Biochemist: The target is an AsnC family transcriptional regulator from Pseudomonadota: MLDPAKVGAGLTVFARVWFKTQDAEVTLRFAEAVRRFPEVMECYLTTGECDAVLRIVTADLHSYWRFQADHLTRIPSVLSVKTDVPMETLKRSYELPVR

The starting minibinder is: DKYRKIAIVLDFAQDILLFYRRNVKDDKKIQDEAIDNFLYYSDKYEDDPEKIIKEFVKAFLKYFSKKQRKEVEKKAEEAIKLLQ

This is the structural model for those sequences.
Amino acid sequence: MLDPAKVGAGLTVFARVWFKTQDAEVTLRFAEAVRRFPEVMECYLTTGECDAVLRIVTADLHSYWRFQADHLTRIPSVLSVKTDVPMETLKRSYELPVR
Amino acid sequence: DKYRKIAIVLDFAQDILLFYRRNVKDDKKIQDEAIDNFLYYSDKYEDDPEKIIKEFVKAFLKYFSKKQRKEVEKKAEEAIKLLQ
């Protein structure tokens, strides 16, 4: 998998998603739809304010807007989406802390 | 902060598109036009997010009823407030 920072392109954003209802069928259908989108690198159901958080990678803001408008918000279970654009990566680690 | 303002403008435009889709109709041609207009204004007024919002609303308002226009204008005012 190419590293977006090393190819000098690509936009990473975090999308906070709210569902229309919070039942198992809604989450299943959302998961099925999201798995079809290569732009979605990660998708988590969350216990916080929103129902799901997605890490999305596109070429730029234009591509992200098109993806959100044409695909993400067309998933029937989706009520609304809020976008968090990372300003700066302060730390990234894939190594699990081991005691 | 430029990225925070971009996110506000993006979320606003998406909220209006969803409002149209759900309360007026799911018209692919009109929605594609709205997306194209948003991208055009975003490029043209890159340094003036308030103007992006105002121009997007001005171009899209004709597709809403008078009652719906008040809601759209209210959402626009709220987004502009967040830019401050």

Structural biologist: All the structures and binding effects here are computed predictions, not measurements.

Biochemist: What does D1->N + L61->I do to the binder?

Structural biologist: It is expected to help, and becomes the baseline. N1 rests against target M87 as D1 did, while binder position 61, in helix 3, stays off the interface. The contacts don't explain the gain.

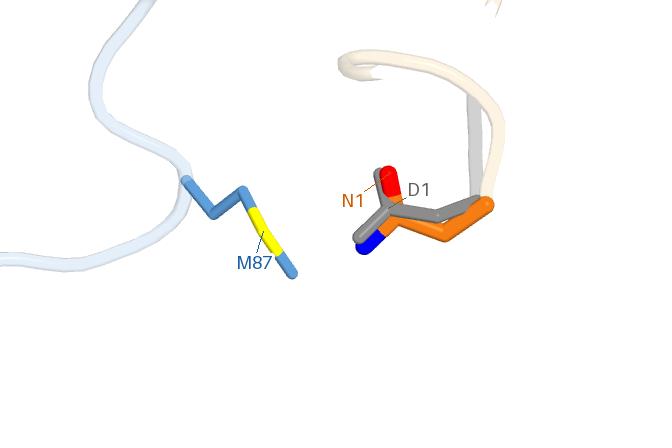
D1->N beside target M87, with the old side chain gray, the new one orange and target residues blue. Dashes in these pictures mark polar contacts in a single prediction; the text counts only contacts that most of the models share.

Biochemist: And D11->M + F38->M?

Structural biologist: Predicted binding is sharply reduced. In helix 1, D11 lies against target K82 and hydrogen-bonds to the T83 backbone, a bond methionine cannot sustain. In helix 2, M38 loses phenylalanine's contact with target W65. Either loss could matter.

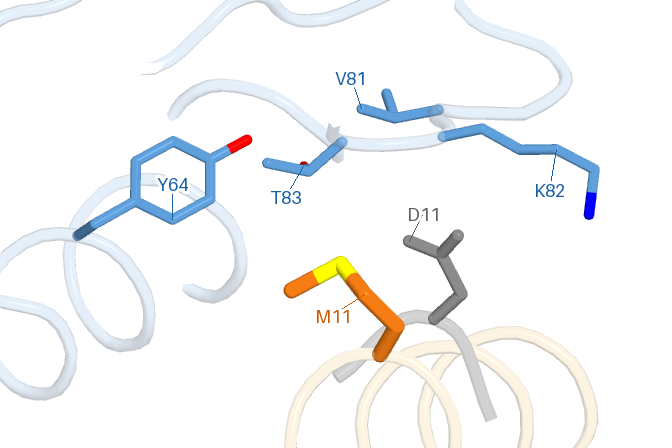
D11->M with target K82 and T83.

Biochemist: What about D11->N + L18->Q?

Structural biologist: That underperforms in silico. N11 keeps aspartate's contacts, but Q18 only grazes target T73, where leucine sat snugly in helix 1. Losing that nonpolar contact is the likelier cause.

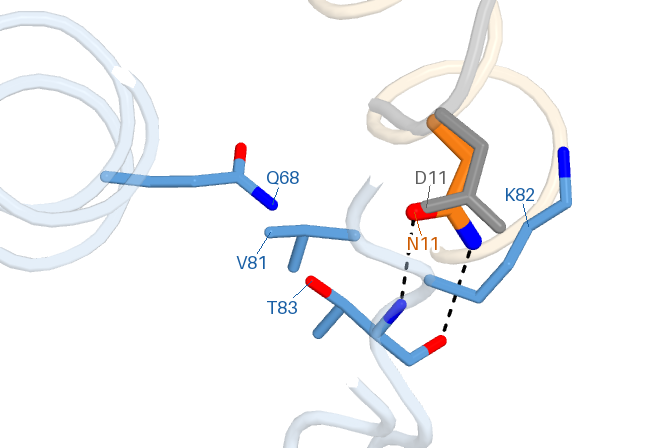
D11->N near target K82 and T83.

Biochemist: How does I6->F + D11->E fare?

Structural biologist: It is expected to hurt. F6 still meets target L61, but E11 loses the bond to the target's T83 backbone. Glutamate keeps the charge, so its extra length may be the problem, though F6 could contribute.

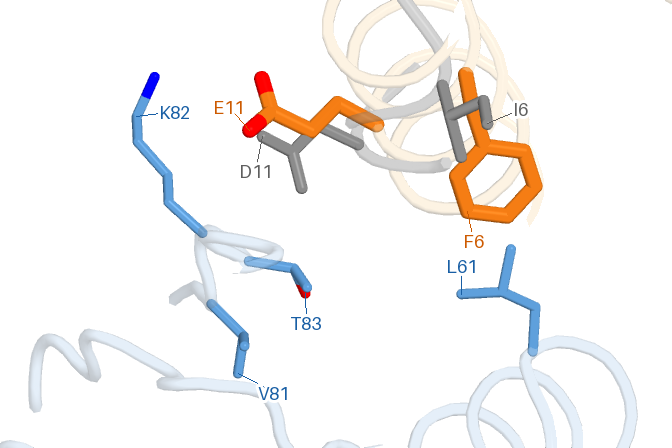
I6->F + D11->E with target L61, K82 and T83.

Biochemist: R21->Q + D26->E?

Structural biologist: Predicted binding falls steeply. R21, in helix 1, hydrogen-bonds to target T73 and the A69 backbone, which the shorter glutamine hardly reaches. In the following loop, E26 loses aspartate's salt bridge to target R74.

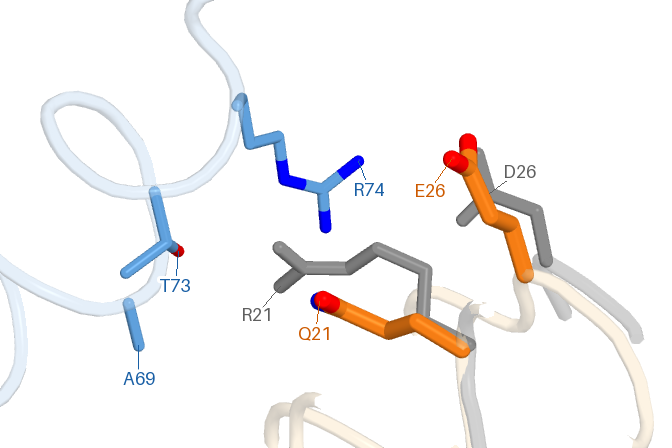
R21->Q + D26->E with target A69, T73 and R74.

Biochemist: What happens with Q14->S + S42->M?

Structural biologist: This design outperforms the baseline in silico and replaces it. Q14 lay across target W65, Q68 and T73, bonding to T73; the small serine bonds to Q68 instead. In helix 2, M42 reaches target L61, adding a hydrophobic contact that serine lacked. Either could supply the gain.

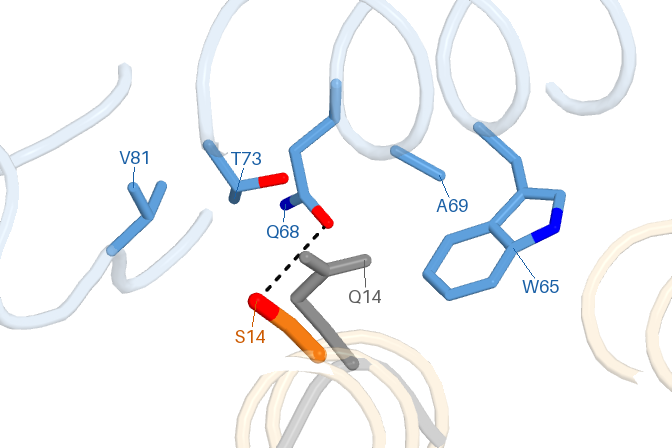
Q14->S with target W65, Q68 and T73.

Biochemist: And D11->N + P49->A?

Structural biologist: Predicted binding is essentially unchanged, so the baseline stays. N11 preserves the contact with target K82 and the T83 backbone bond, while binder position 49 lies away from the target. A short polar side chain seems to matter more than charge at 11.

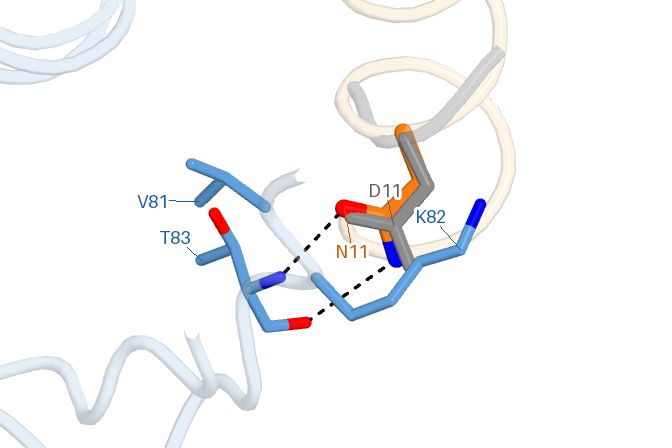
D11->N alongside target V81, K82 and T83.

Biochemist: What about L17->K + R22->K in helix 1?

Structural biologist: They are expected to hurt badly. K17 still touches target W65 and A69, but brings a charge to a nonpolar patch. K22 loses arginine's bonds to the target backbone at V78 and L79, perhaps because an amine cannot span them as a guanidinium does.

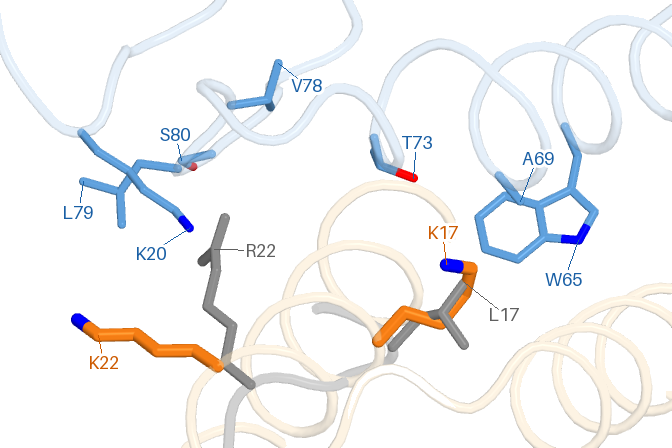
L17->K + R22->K with target W65, A69, V78 and L79.

Biochemist: F38->A + L39->I?

Structural biologist: The pair underperforms in silico. A38 still touches target W65, though with much less side chain to offer. I39 keeps target H62 and W65 but trades R66 for L61. Binder Q31 and I35 also lose hydrogen bonds, suggesting that helix 2 sits differently.

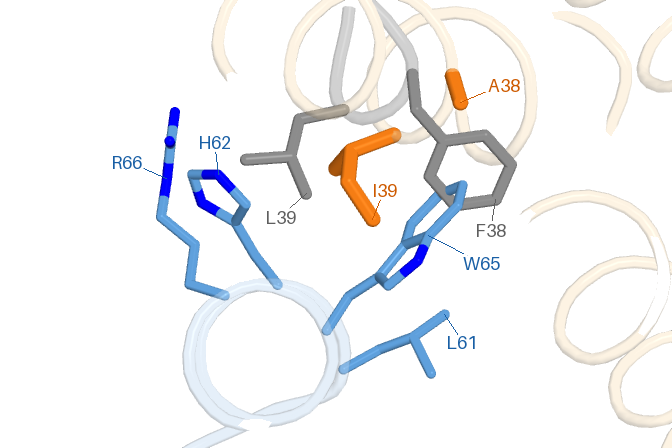
F38->A + L39->I with target L61, H62, W65 and R66.

Biochemist: How about I35->F + F38->M?

Structural biologist: Predicted binding is reduced. Binder I35 nestles against target W65 and A69, its backbone bonding to W65. Phenylalanine gives up that bond and A69, touching R66 instead, so it may be too bulky. M38 retains its W65 contact here, but cannot be cleared.

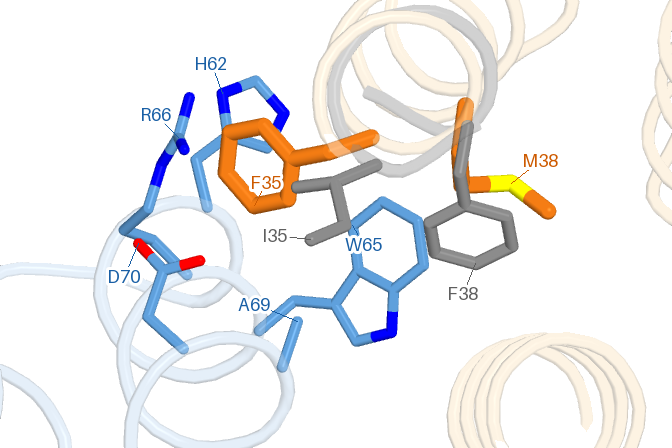
I35->F + F38->M with target W65, R66 and A69.

Biochemist: And A7->S + F38->L?

Structural biologist: Predicted binding is improved, making this the baseline. A7, in helix 1, only brushed the target; serine adds a hydroxyl and a hydrogen bond to the target's T83 backbone. L38 maintains the hydrophobic contact with target W65. The new bond is a plausible cause, but isn't isolated.

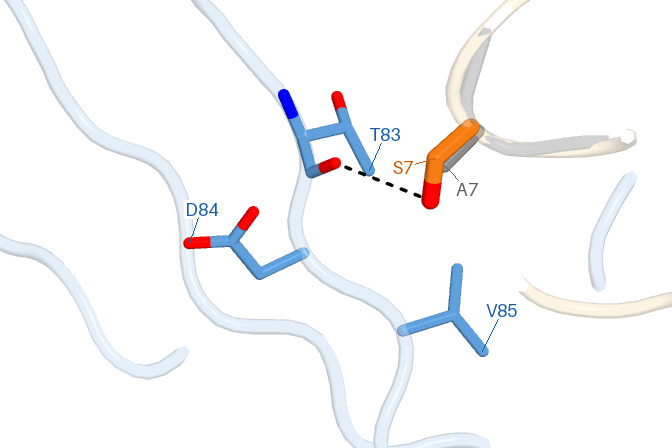
A7->S beside target T83, D84 and V85.

Biochemist: What does L18->F + Q31->A do?

Structural biologist: It is expected to hurt. F18 spreads from target T73 onto V78 through V81, but A31, in helix 2, cannot make glutamine's hydrogen bond to target R74. Binder R21 also loses its bond to the T73 backbone. The wider contact apparently doesn't compensate.

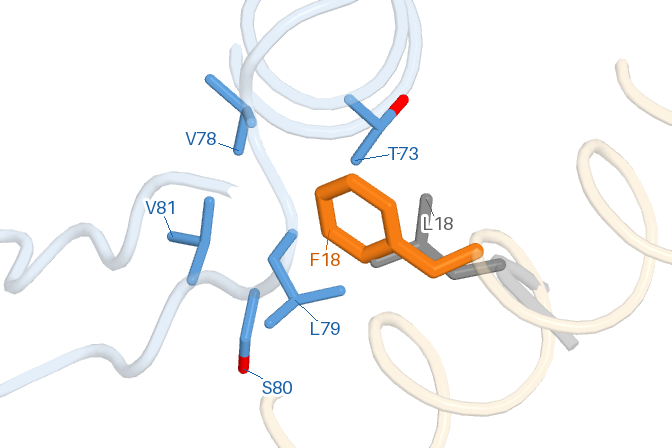
L18->F with target T73 and V78 through V81.

Biochemist: Y3->L + M42->Y?

Structural biologist: In silico they come out about level with the baseline, which stands. L3, early in helix 1, covers target V85 and M87 as tyrosine did. Y42 keeps target L61 and adds H62. Both positions seem to accept different sizeable side chains.

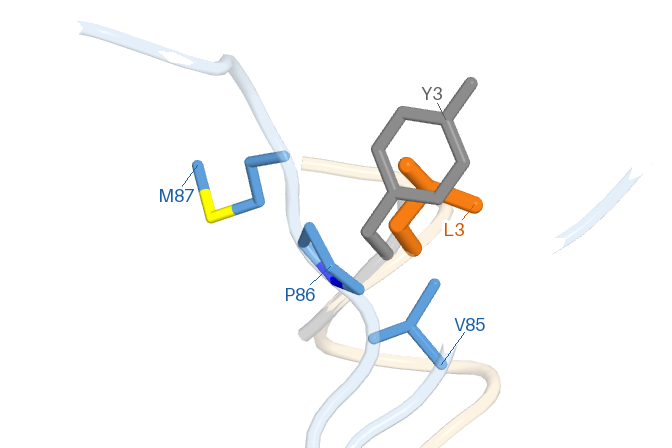
Y3->L near target V85, P86 and M87.

Biochemist: What about D36->E + D43->N in helix 2?

Structural biologist: Predicted binding holds steady, and neither is kept. E36 preserves the salt bridge to target R66. N43 loses aspartate's hydrogen bond to target H62, so that bond looks dispensable.

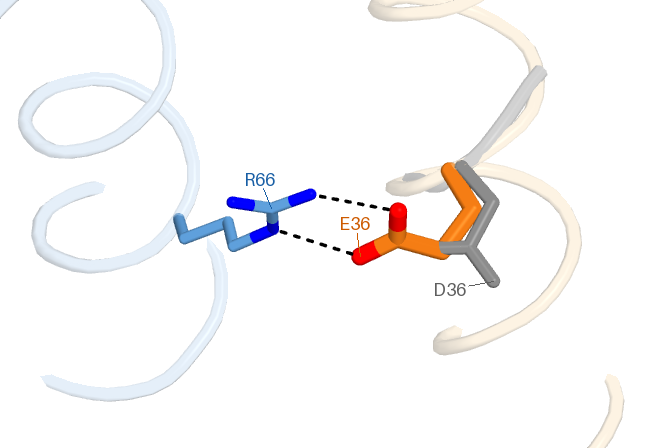
D36->E with target R66.

Biochemist: And D36->Y + D43->L?

Structural biologist: That design underperforms in silico. Y36 forfeits the salt bridge to target R66, while L43 lies against target H62 without bonding. Since the H62 bond seemed expendable, the missing acid at 36 is the stronger suspect.

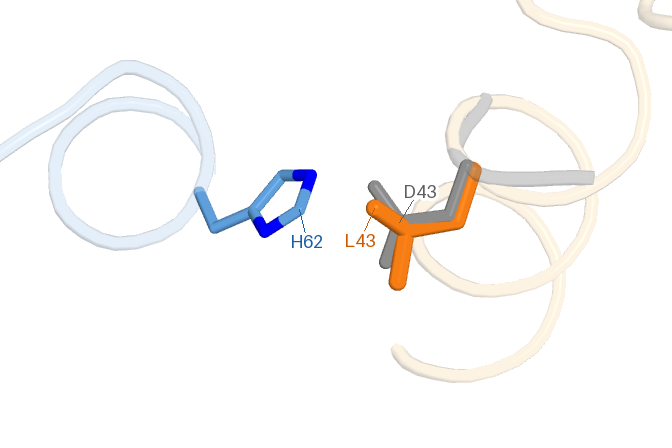
D43->L with target H62.

Biochemist: L38->E + D43->L?

Structural biologist: Predicted binding is greatly reduced. L43 again swaps a hydrogen bond for simple contact with target H62. E38 still touches target W65, but placing a carboxylate against that aromatic face probably carries a heavy desolvation cost.

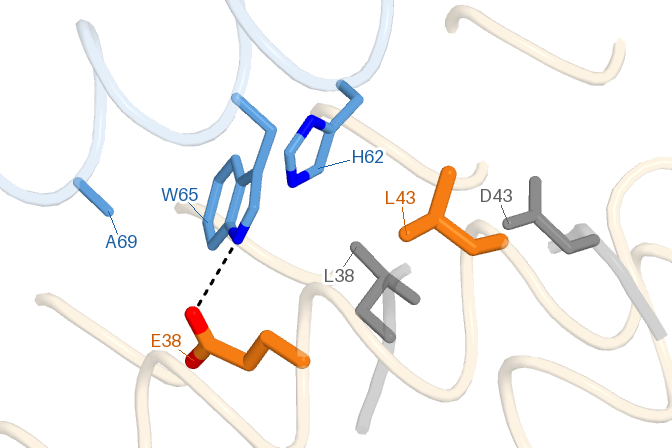
L38->E + D43->L with target H62, W65 and A69.

Biochemist: How does L10->G + R21->K fare?

Structural biologist: It underperforms by a wide margin in silico. Glycine strips away leucine's contacts with target Y64, W65 and T83, and may loosen helix 1. K21 retains only the bond to the target's T73 backbone from arginine's network.

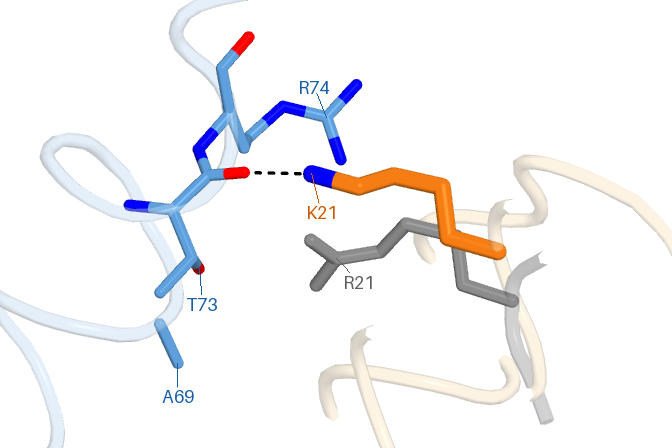
R21->K with target A69, T73 and R74.

Biochemist: And L10->H + L18->K?

Structural biologist: These are expected to hurt severely. The more polar H10 keeps target W65 but loses Y64 and T83. K18 leaves target T73 for L79, bonding to its backbone. Binder S7 and R21 lose hydrogen bonds too, so both leucines may help seat helix 1.

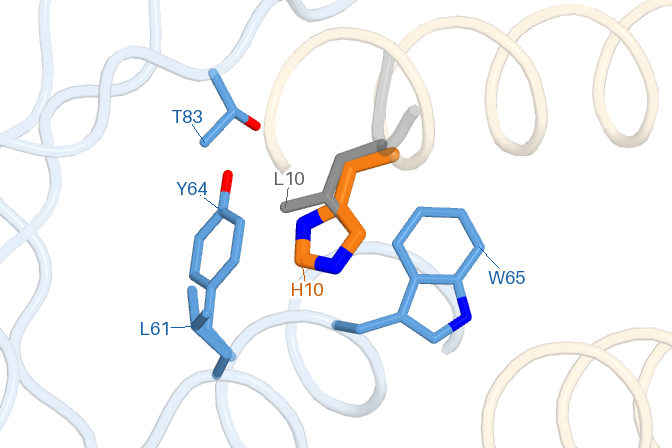
L10->H with target Y64, W65 and T83.

Biochemist: What about R21->K + M42->F?

Structural biologist: Predicted binding drops sharply. F42 touches target L61 as methionine did, while K21 again keeps only the bond to the target's T73 backbone. Since tyrosine was tolerated at 42, lysine is the likelier culprit: positive charge apparently cannot substitute for arginine's hydrogen bonds.

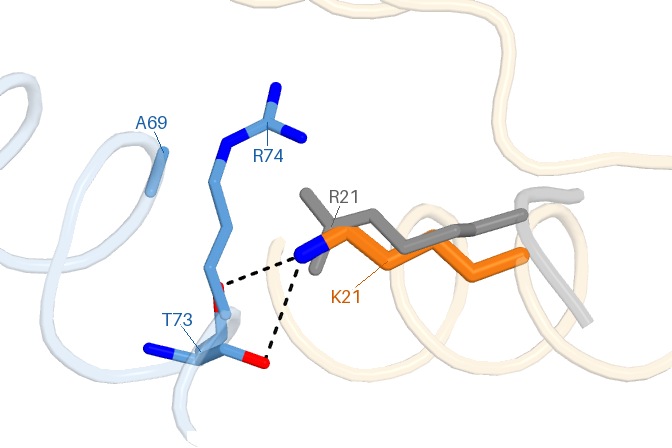
R21->K beside target A69, T73 and R74.

Biochemist: Which design is best overall?

Structural biologist: The one carrying D1->N + A7->S + Q14->S + F38->L + S42->M + L61->I. Its predicted binding is far better than the starting design's, with a confidently modelled interface: NKYRKISIVLDFASDILLFYRRNVKDDKKIQDEAIDNLLYYMDKYEDDPEKIIKEFVKAFIKYFSKKQRKEVEKKAEEAIKLLQ

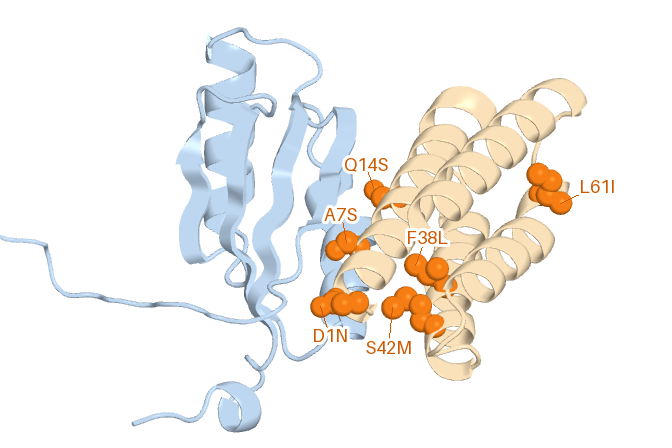
The final complex, with the target pale blue, the binder pale orange and side chains that differ from the start as orange spheres.

Biochemist: So what does this target want from a binder?

Structural biologist: The predictions favor nonpolar side chains around target W65, supplied by binder L10, L17, I35, L38 and L39. Beside them, L18 covers target T73, M42 reaches target L61, and tyrosine or leucine at 3 covers target V85 and M87.

Around that core, they favor polar groups of the right length: binder S7 and aspartate or asparagine at 11 for the target's T83 backbone, and S14 for target Q68. Arginines suit binder 21 and 22, bonding to target A69 and T73, and to V78 and L79, respectively. Binder D26 and Q31 engage target R74, and either acid at 36 pairs with target R66.

They disfavor charges at binder 17 or 38, polar replacements at 10 or 18, glycine at 10, longer side chains at 11, and shortening either arginine. Because mutations came in pairs, each single-position preference remains an inference.